Student: The target is the protein kinase domain of serine/threonine-protein kinase ATG1 from Sclerotinia sclerotiorum.

Target sequence: FTINEEIGKGSFATVYRGTHVPSGSLVAIKSVNLGRLNKKLKDNLYVEIEILKSLHHPHIVALMDCRESTSHIHLMMEYCELGDLSYFIKKRDKLADNPSLFDMIRKYPMPVDGGLNQVVVRHFFKQLSSAMEFLRDRDFVHRDVKPQNLLLIPSPDWMAKSKNGPEAMKASKESIVPMVGINSLPMLKLADFGFARSLPSTSLAETLCGSPLYMAPEILRYEKYDARADLWSIGTVLYEMMTGKPPFRAANHVELLRKIEQNEDEIRFPSKTVFSRDLKDIARRFLKKRPEDRITFPEYFAHPVV

Starting minibinder: SFLDFKDLTMRELGIFLRTFFVQYIAENVGLDDDEFDDIIEQLKKIAKQSKDKDDLVKRFIKFLYDNSGFFKDQ

This is the structural model for those sequences.
Amino acid sequence: FTINEEIGKGSFATVYRGTHVPSGSLVAIKSVNLGRLNKKLKDNLYVEIEILKSLHHPHIVALMDCRESTSHIHLMMEYCELGDLSYFIKKRDKLADNPSLFDMIRKYPMPVDGGLNQVVVRHFFKQLSSAMEFLRDRDFVHRDVKPQNLLLIPSPDWMAKSKNGPEAMKASKESIVPMVGINSLPMLKLADFGFARSLPSTSLAETLCGSPLYMAPEILRYEKYDARADLWSIGTVLYEMMTGKPPFRAANHVELLRKIEQNEDEIRFPSKTVFSRDLKDIARRFLKKRPEDRITFPEYFAHPVV
Amino acid sequence: SFLDFKDLTMRELGIFLRTFFVQYIAENVGLDDDEFDDIIEQLKKIAKQSKDKDDLVKRFIKFLYDNSGFFKDQ
Repeated sequence: FTINEEIGKGSFATVYRGTHVPSGSLVAIKSVNLGRLNKKLKDNLYVEIEILKSLHHPHIVALMDCRESTSHIHLMMEYCELGDLSYFIKKRDKLADNPSLFDMIRKYPMPVDGGLNQVVVRHFFKQLSSAMEFLRDRDFVHRDVKPQNLLLIPSPDWMAKSKNGPEAMKASKESIVPMVGINSLPMLKLADFGFARSLPSTSLAETLCGSPLYMAPEILRYEKYDARADLWSIGTVLYEMMTGKPPFRAANHVELLRKIEQNEDEIRFPSKTVFSRDLKDIARRFLKKRPEDRITFPEYFAHPVV
Repeated sequence: SFLDFKDLTMRELGIFLRTFFVQYIAENVGLDDDEFDDIIEQLKKIAKQSKDKDDLVKRFIKFLYDNSGFFKDQ
């Protein structure tokens, strides 16, 4: 492998675009600086790497290889060339400039006042939900679901027809879970591998340093939380895909929590777009302040939108 | 100042100070989950035991001072 440009950076890791030299295929390389880690954090990192090696799902970013040096561990990850869902939502007017996205934009035009076409929203939501069901079946809590951790690759139909330029390296092992959604639309891949709280590059401390817009109120209050915190985050992502904006916005964590707590669990969809009843229903059922009032995981995975 | 503590309740000030610790101190120290949880619980206890906002700020600063050796980055 060769390391090319930096595409991301965290407290203990830097993410690069890289190339698998034998094949010329593109990879993402997450380089973790071992010198920044104490023994306990190193031990936790090795546990997380073994978990990542075992996860094979079409909507979860694959670990392809792991290389250790004296100073670093390099994780060779599936490269997602279309970037993240945050970019997709924020720069939706630029998506047609990418040839792999032109037919999507033509067939499913974006709403005038923000968000994504509802067919595209349902498509990405099904894929996220398939990944989340897979993790829940294994008792994992993600705790950092946000558009920046939802990465995108070209549609299966585009990939089958395209022979232009370097292609992302494919995982060698097939998933036992089938791909979901529409073959002519891009595929969503869940990233950020802090399935335990201890992975240094995705720690709760690092998450809280970033934008809090997708954090459950119990996390913002520094309270005990469980997998139901992910339900809130999924709801904020769904809402942003629908409307173009997170449901709660503020300049800081205190104001954000204040807005959430002052809301009477009344989620509104201020838009000229007429949203389907089922999308509004599930979004409202995710976005309950109290974890116990949220949609249950069985109800979630049986919902008509999923 | 960036933040006027007069506009915050005691509870909100406690959350602000914990977030400040996370943003400016914890990220640089490299805490594992157990260490992070222990410190957060200590800060929550300080907030509950403080008489008023001034007392809370003073106890927070003392906590940082008392643990300054542990919080030094590498």

Every structure and binding outcome here is a prediction from a modelled interface, not a measurement. What does editing the binder's phenylalanine 36 to valine do?

Tutor: Predicted affinity falls. In helix 2, Phe36 rests against the target's Leu204 and Ala205. Valine may be too small to fill that space, though this mutant cannot be placed reliably.

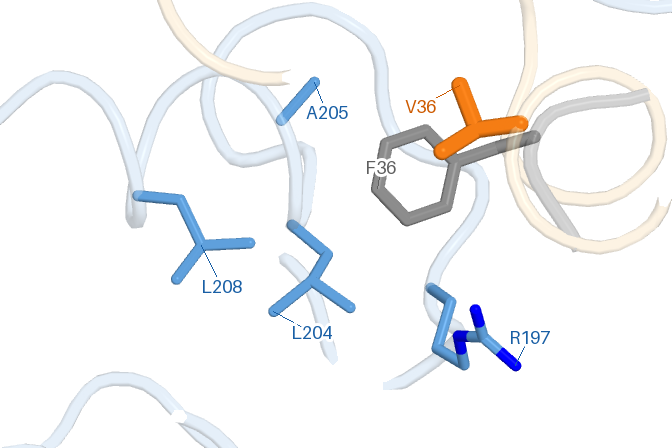
Phenylalanine 36 to valine on the earlier pose, with the old side chain gray, the new one orange and target residues, including Leu204 and Ala205, blue. In every panel, a dashed line is a polar contact in that particular model; the text counts only contacts that most of the models share.

Student: What about glutamate 12, phenylalanine 16 and glutamate 27 each to histidine, plus aspartate 34 to glutamate?

Tutor: Together they are predicted to impair binding. Originally, Glu12 and Asp34 form salt bridges with target Arg258 and Lys40, Glu27 hydrogen-bonds to target Ser11, and Phe16 grazes target Val254. Disturbing those polar pairs may hurt, but the new pose is uncertain and no edit is isolated.

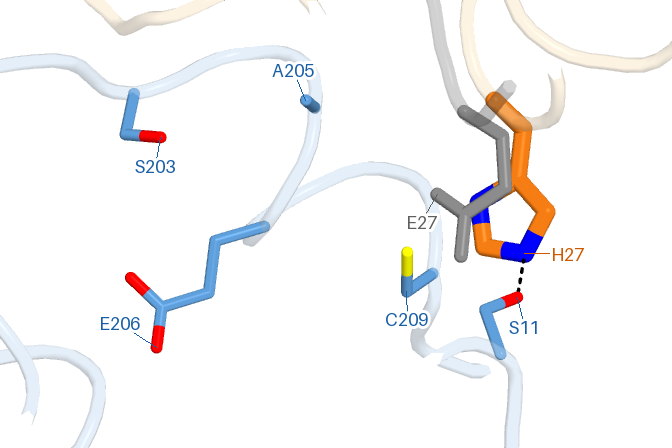
Glutamate 27 to histidine near target Ser11, Glu206 and Cys209.

Student: And aspartate 32 to serine with phenylalanine 36 to valine?

Tutor: This mutant is expected to be a weaker binder. It removes the loop charge that pairs with target Lys40, along with the ring against target Leu204. With no dependable pose, its new contacts are unknown.

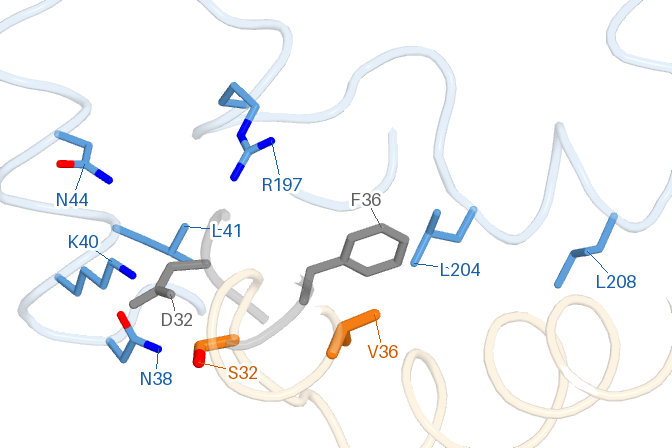
Aspartate 32 to serine and phenylalanine 36 to valine near target Lys40, Leu41 and Leu204.

Student: How about phenylalanine 16 to histidine with arginine 18 to isoleucine?

Tutor: The modelled interface improves, making this the best design so far. In helix 1, His16 only brushes the target, while Ile18 keeps arginine's contact with target Tyr222. Binder Ile15 gains contact with target Arg221, though Glu27 loses target Ser11. Removing a positive charge near Arg221 may help, but either edit could be responsible.

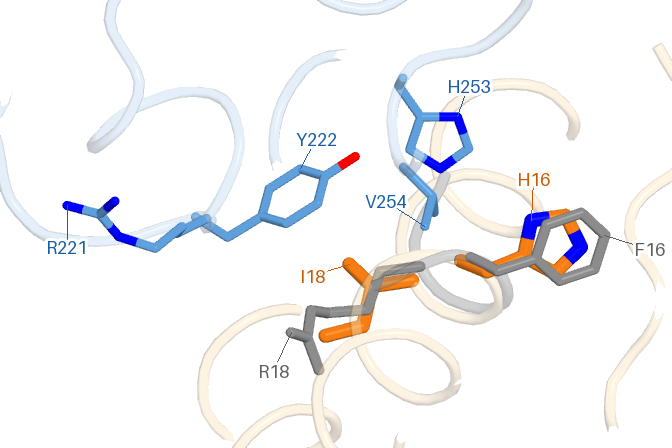
Arginine 18 to isoleucine and phenylalanine 16 to histidine near target Arg221, Tyr222, His253 and Val254.

Student: Building on that, what does glutamate 12 to aspartate do?

Tutor: It is expected to reduce affinity. Both side chains touch target Val254 and pair with Arg258, so those contacts don't explain it. The shorter one may shift helix 1, since binder Leu3 loses target Val254 and Ile15 trades target Arg221 for Val254.

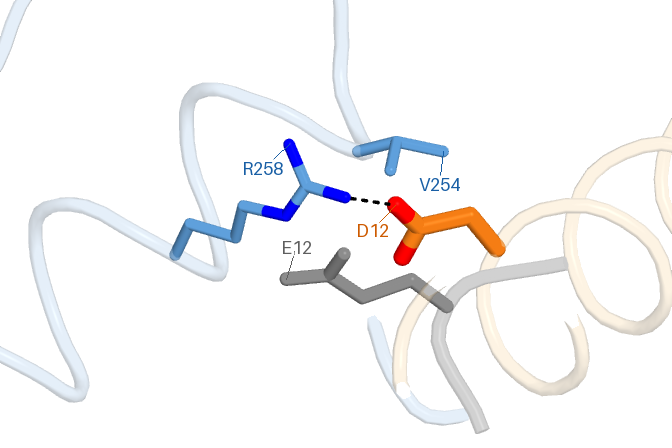
Glutamate 12 to aspartate beside target Val254 and Arg258.

Student: What of aspartate 7 to tyrosine, histidine 16 to tyrosine, isoleucine 18 to methionine and aspartate 32 to asparagine?

Tutor: Predicted affinity is about the same, so none is kept. In a shifted pose, Tyr16 meets target Val254 and Met18 retains target Tyr222. Position 7 loses its backbone hydrogen bond to target Arg258, and Asn32 leaves target Lys40 for Ser198. New hydrogen bonds elsewhere may offset these losses.

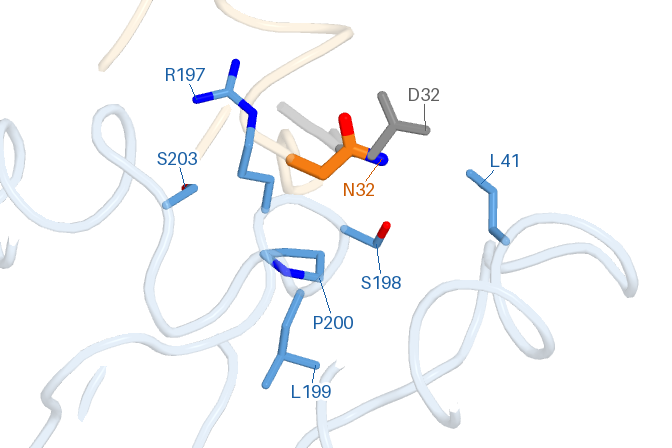
Aspartate 32 to asparagine near target Leu41 and Ser198, with the old binder laid onto the new pose.

Student: And aspartate 33 to valine?

Tutor: The modelled interface holds level, and Asp33 stays. At this helix 2 position, valine keeps the contact with target Pro200 and adds Arg197, while other contacts come and go.

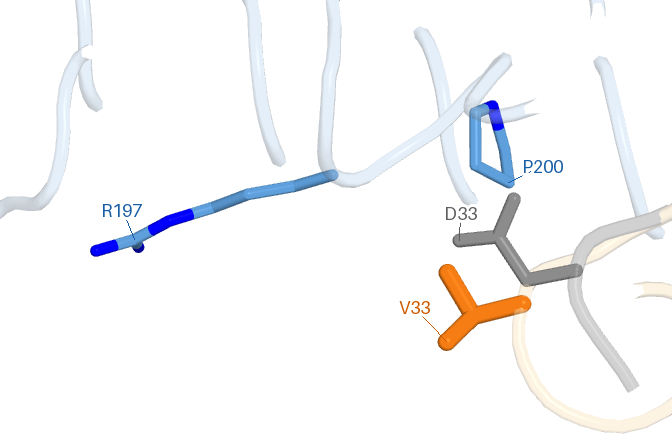
Aspartate 33 to valine beside target Arg197 and Pro200.

Student: What happens with aspartate 37 to tryptophan?

Tutor: Predicted affinity rises, and the edit is carried forward. Asp37, in helix 2, has no lasting contact, whereas tryptophan reaches target Tyr222, Glu223, Lys224 and Tyr225. Its broad ring probably buries surface that the short acid leaves exposed.

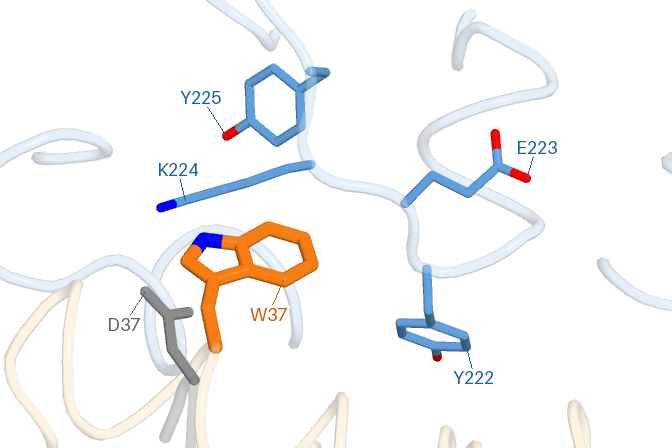
Aspartate 37 to tryptophan with target Tyr222, Glu223, Lys224 and Tyr225.

Student: And threonine 19 to isoleucine?

Tutor: The modelled interface deteriorates sharply. From helix 1, Thr19 hydrogen-bonds to target Tyr222 and His253. Isoleucine is bulkier and lacks the hydroxyl, which probably suits this polar spot poorly, although no trustworthy pose emerges.

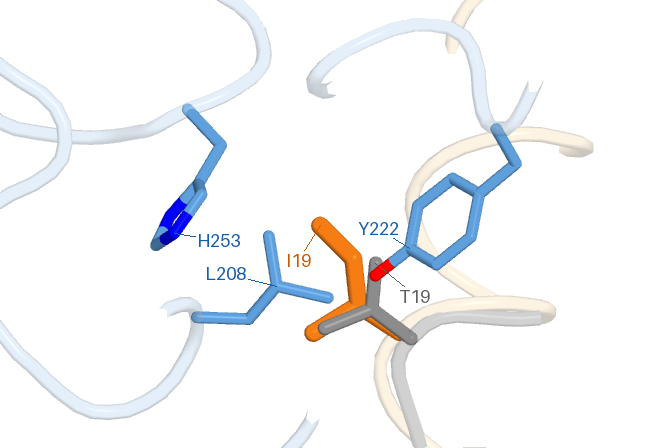
Threonine 19 to isoleucine near target Leu208, Tyr222 and His253.

Student: How do glycine 30 to isoleucine, phenylalanine 36 to valine, isoleucine 61 to lysine and tyrosine 65 to lysine fare together?

Tutor: They are expected to enhance affinity, and all four enter the best design so far. The pose shifts. Where Gly30 in the loop only skims the target, isoleucine nestles against target Ser11, Phe12 and Arg36. Val36 touches target Leu204 and Ala205, Thr19 loses its hydrogen bond to target His253, and positions 61 and 65 in helix 3 stay off the interface. The added loop packing is a plausible cause, but it is not isolated. Valine 36, unfavorable earlier, may be accommodated or simply outweighed.

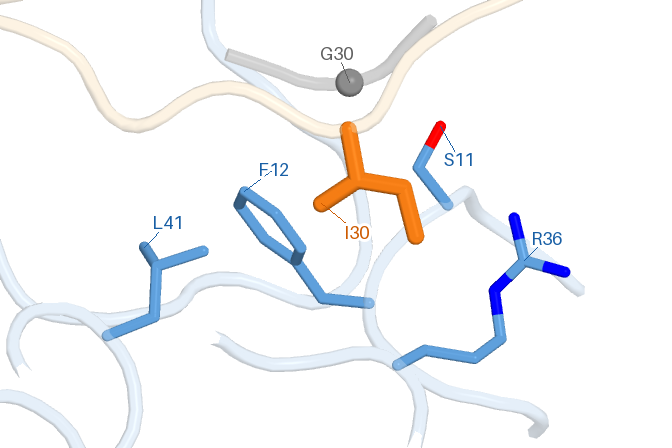
Glycine 30 to isoleucine near target Ser11, Phe12 and Arg36, with the old binder laid onto the new pose.

Student: What about valine 22 to isoleucine with aspartate 52 to asparagine?

Tutor: Predicted binding hardly changes, so neither is kept. Position 22 in helix 1 meets target Ala205 either way, the extra carbon finding no new partner. Loop position 52 makes no sustained contact.

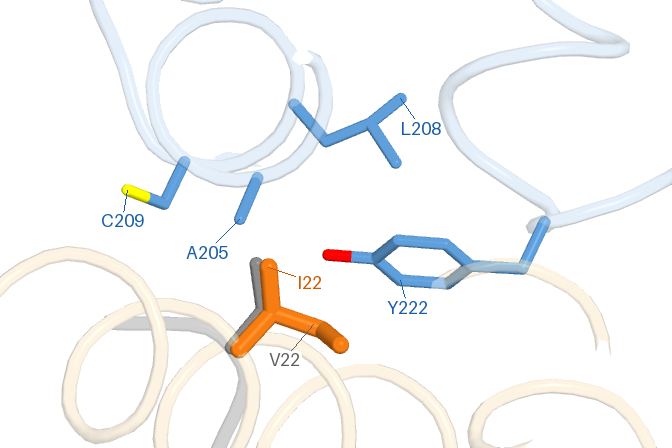
Valine 22 to isoleucine near target Ala205, Leu208 and Tyr222.

Student: And methionine 10 to tyrosine with valine 29 to phenylalanine?

Tutor: Expected affinity stays level, and both are set aside. Neither position engages the target before or after, so the rings presumably add nothing to the interface.

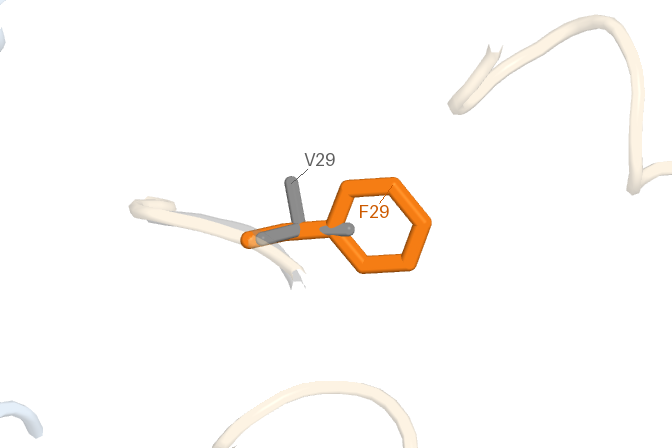
Valine 29 to phenylalanine, with no target residue close enough to draw.

Student: What if methionine 10 to tyrosine comes with phenylalanine 5 to proline?

Tutor: The modelled interface is essentially unchanged, and the best design so far stands. Like position 10 in helix 1, loop position 5 has no stable target contact with either side chain.

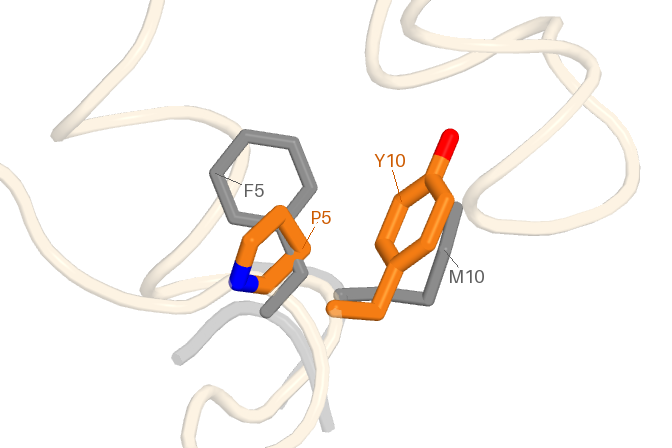
Phenylalanine 5 to proline and methionine 10 to tyrosine, with no target residue nearby.

Student: And aspartate 66 to glutamate?

Tutor: It is predicted to leave binding much as it is, and is not kept. This helix 3 position keeps its charge and remains off the interface. Elsewhere, binder Asp34 loses its salt bridge to target Arg197 without evident cost.

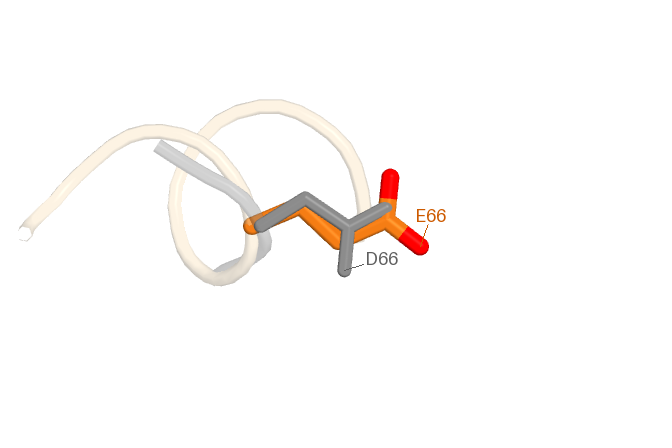
Aspartate 66 to glutamate, with no target residue in range.

Student: What does aspartate 32 to serine do alone?

Tutor: Predicted affinity holds steady, and Asp32 stays. Serine loses the salt bridge to target Lys40 and only skims Lys40 and Leu41, so that pairing seems dispensable in this design.

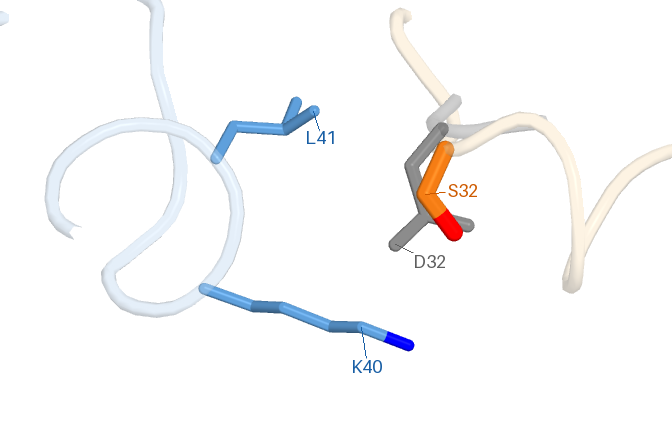
Aspartate 32 to serine beside target Lys40 and Leu41.

Student: How about glutamate 12 to aspartate, isoleucine 18 to leucine, alanine 26 to leucine and aspartate 34 to alanine?

Tutor: This mutant is expected to be a far weaker binder. Position 12 loses its salt bridge to target Arg258, and position 34 those to target Lys40 and Arg197. Leu18 still meets target Tyr222, while Leu26 trades target Glu206 for Cys209. Lost charge pairs and crowding along helix 1 could both contribute, but only the edit at 12 is predicted to hurt in a mutant of its own.

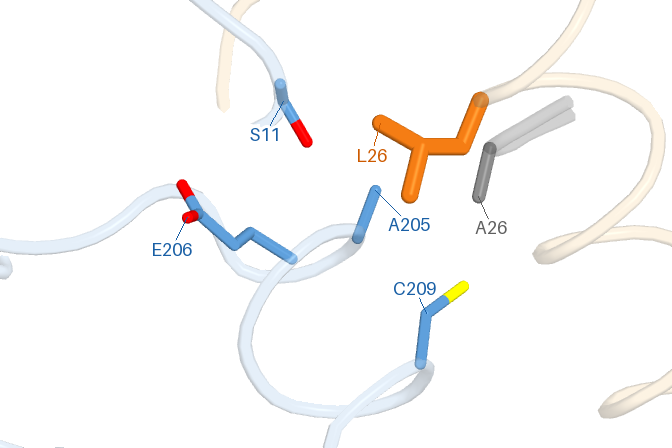
Alanine 26 to leucine near target Ala205, Glu206 and Cys209.

Student: And isoleucine 30 to tyrosine with tryptophan 37 to alanine?

Tutor: Predicted affinity falls steeply. Tyr30 keeps target Ser11 and Arg36 but loses Phe12. Ala37 gives up target Tyr222 and Tyr225 and scarcely reaches Leu204. Given tryptophan's earlier benefit, its removal probably matters, though Tyr30 may share the blame.

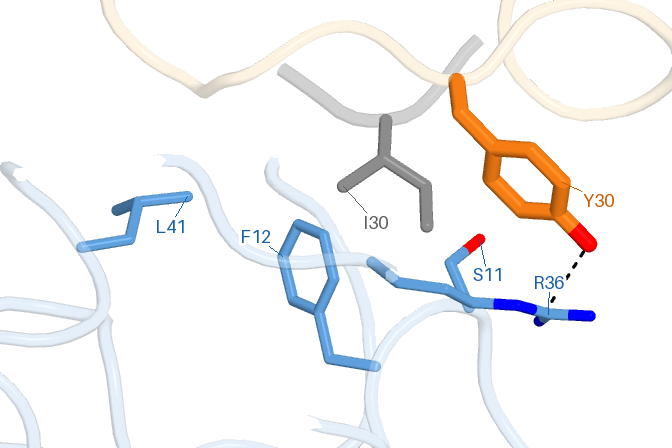
Isoleucine 30 to tyrosine near target Ser11, Phe12 and Arg36.

Student: Which design is best overall?

Tutor: The one that adds His16, Ile18, Ile30, Val36, Trp37, Lys61 and Lys65. It is expected to be a far stronger binder than the start, with moderate confidence in its modelled interface.

Final sequence: SFLDFKDLTMRELGIHLITFFVQYIAENVILDDDEVWDIIEQLKKIAKQSKDKDDLVKRFKKFLKDNSGFFKDQ

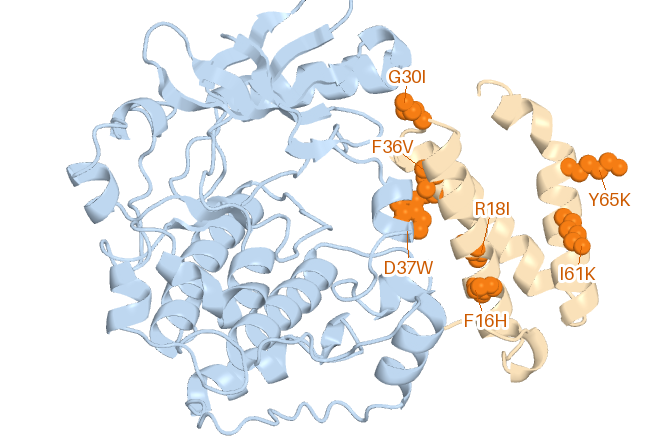
The final complex, with the target pale blue, the binder pale orange and side chains that differ from the start as orange spheres.

Student: So what does this target want from a binder?

Tutor: The predictions favor nonpolar packing around target Tyr222, Leu204 and Ala205, supported by a few polar anchors. A large aromatic at binder position 37 has the clearest support. Binder Ile15, Ile18 and Ile40 also meet target Tyr222, while Val22, Ile25, Ala26 and Val36 cover target Ala205. Binder Ile30 extends the interface to target Phe12, though its benefit, like that of Ile18, appears only alongside other edits.

For polar anchors, they favor a small hydroxyl side chain at 19, bonding to target Tyr222, and glutamate's full reach at 12, toward target Arg258. An acid at 34, facing target Lys40 and Arg197, may also help.

They argue against isoleucine at 19, aspartate at 12, and shrinking Phe36 alone in the starting design. Edits away from the interface, at 5, 10, 29, 52 and 66, bring no predicted gain.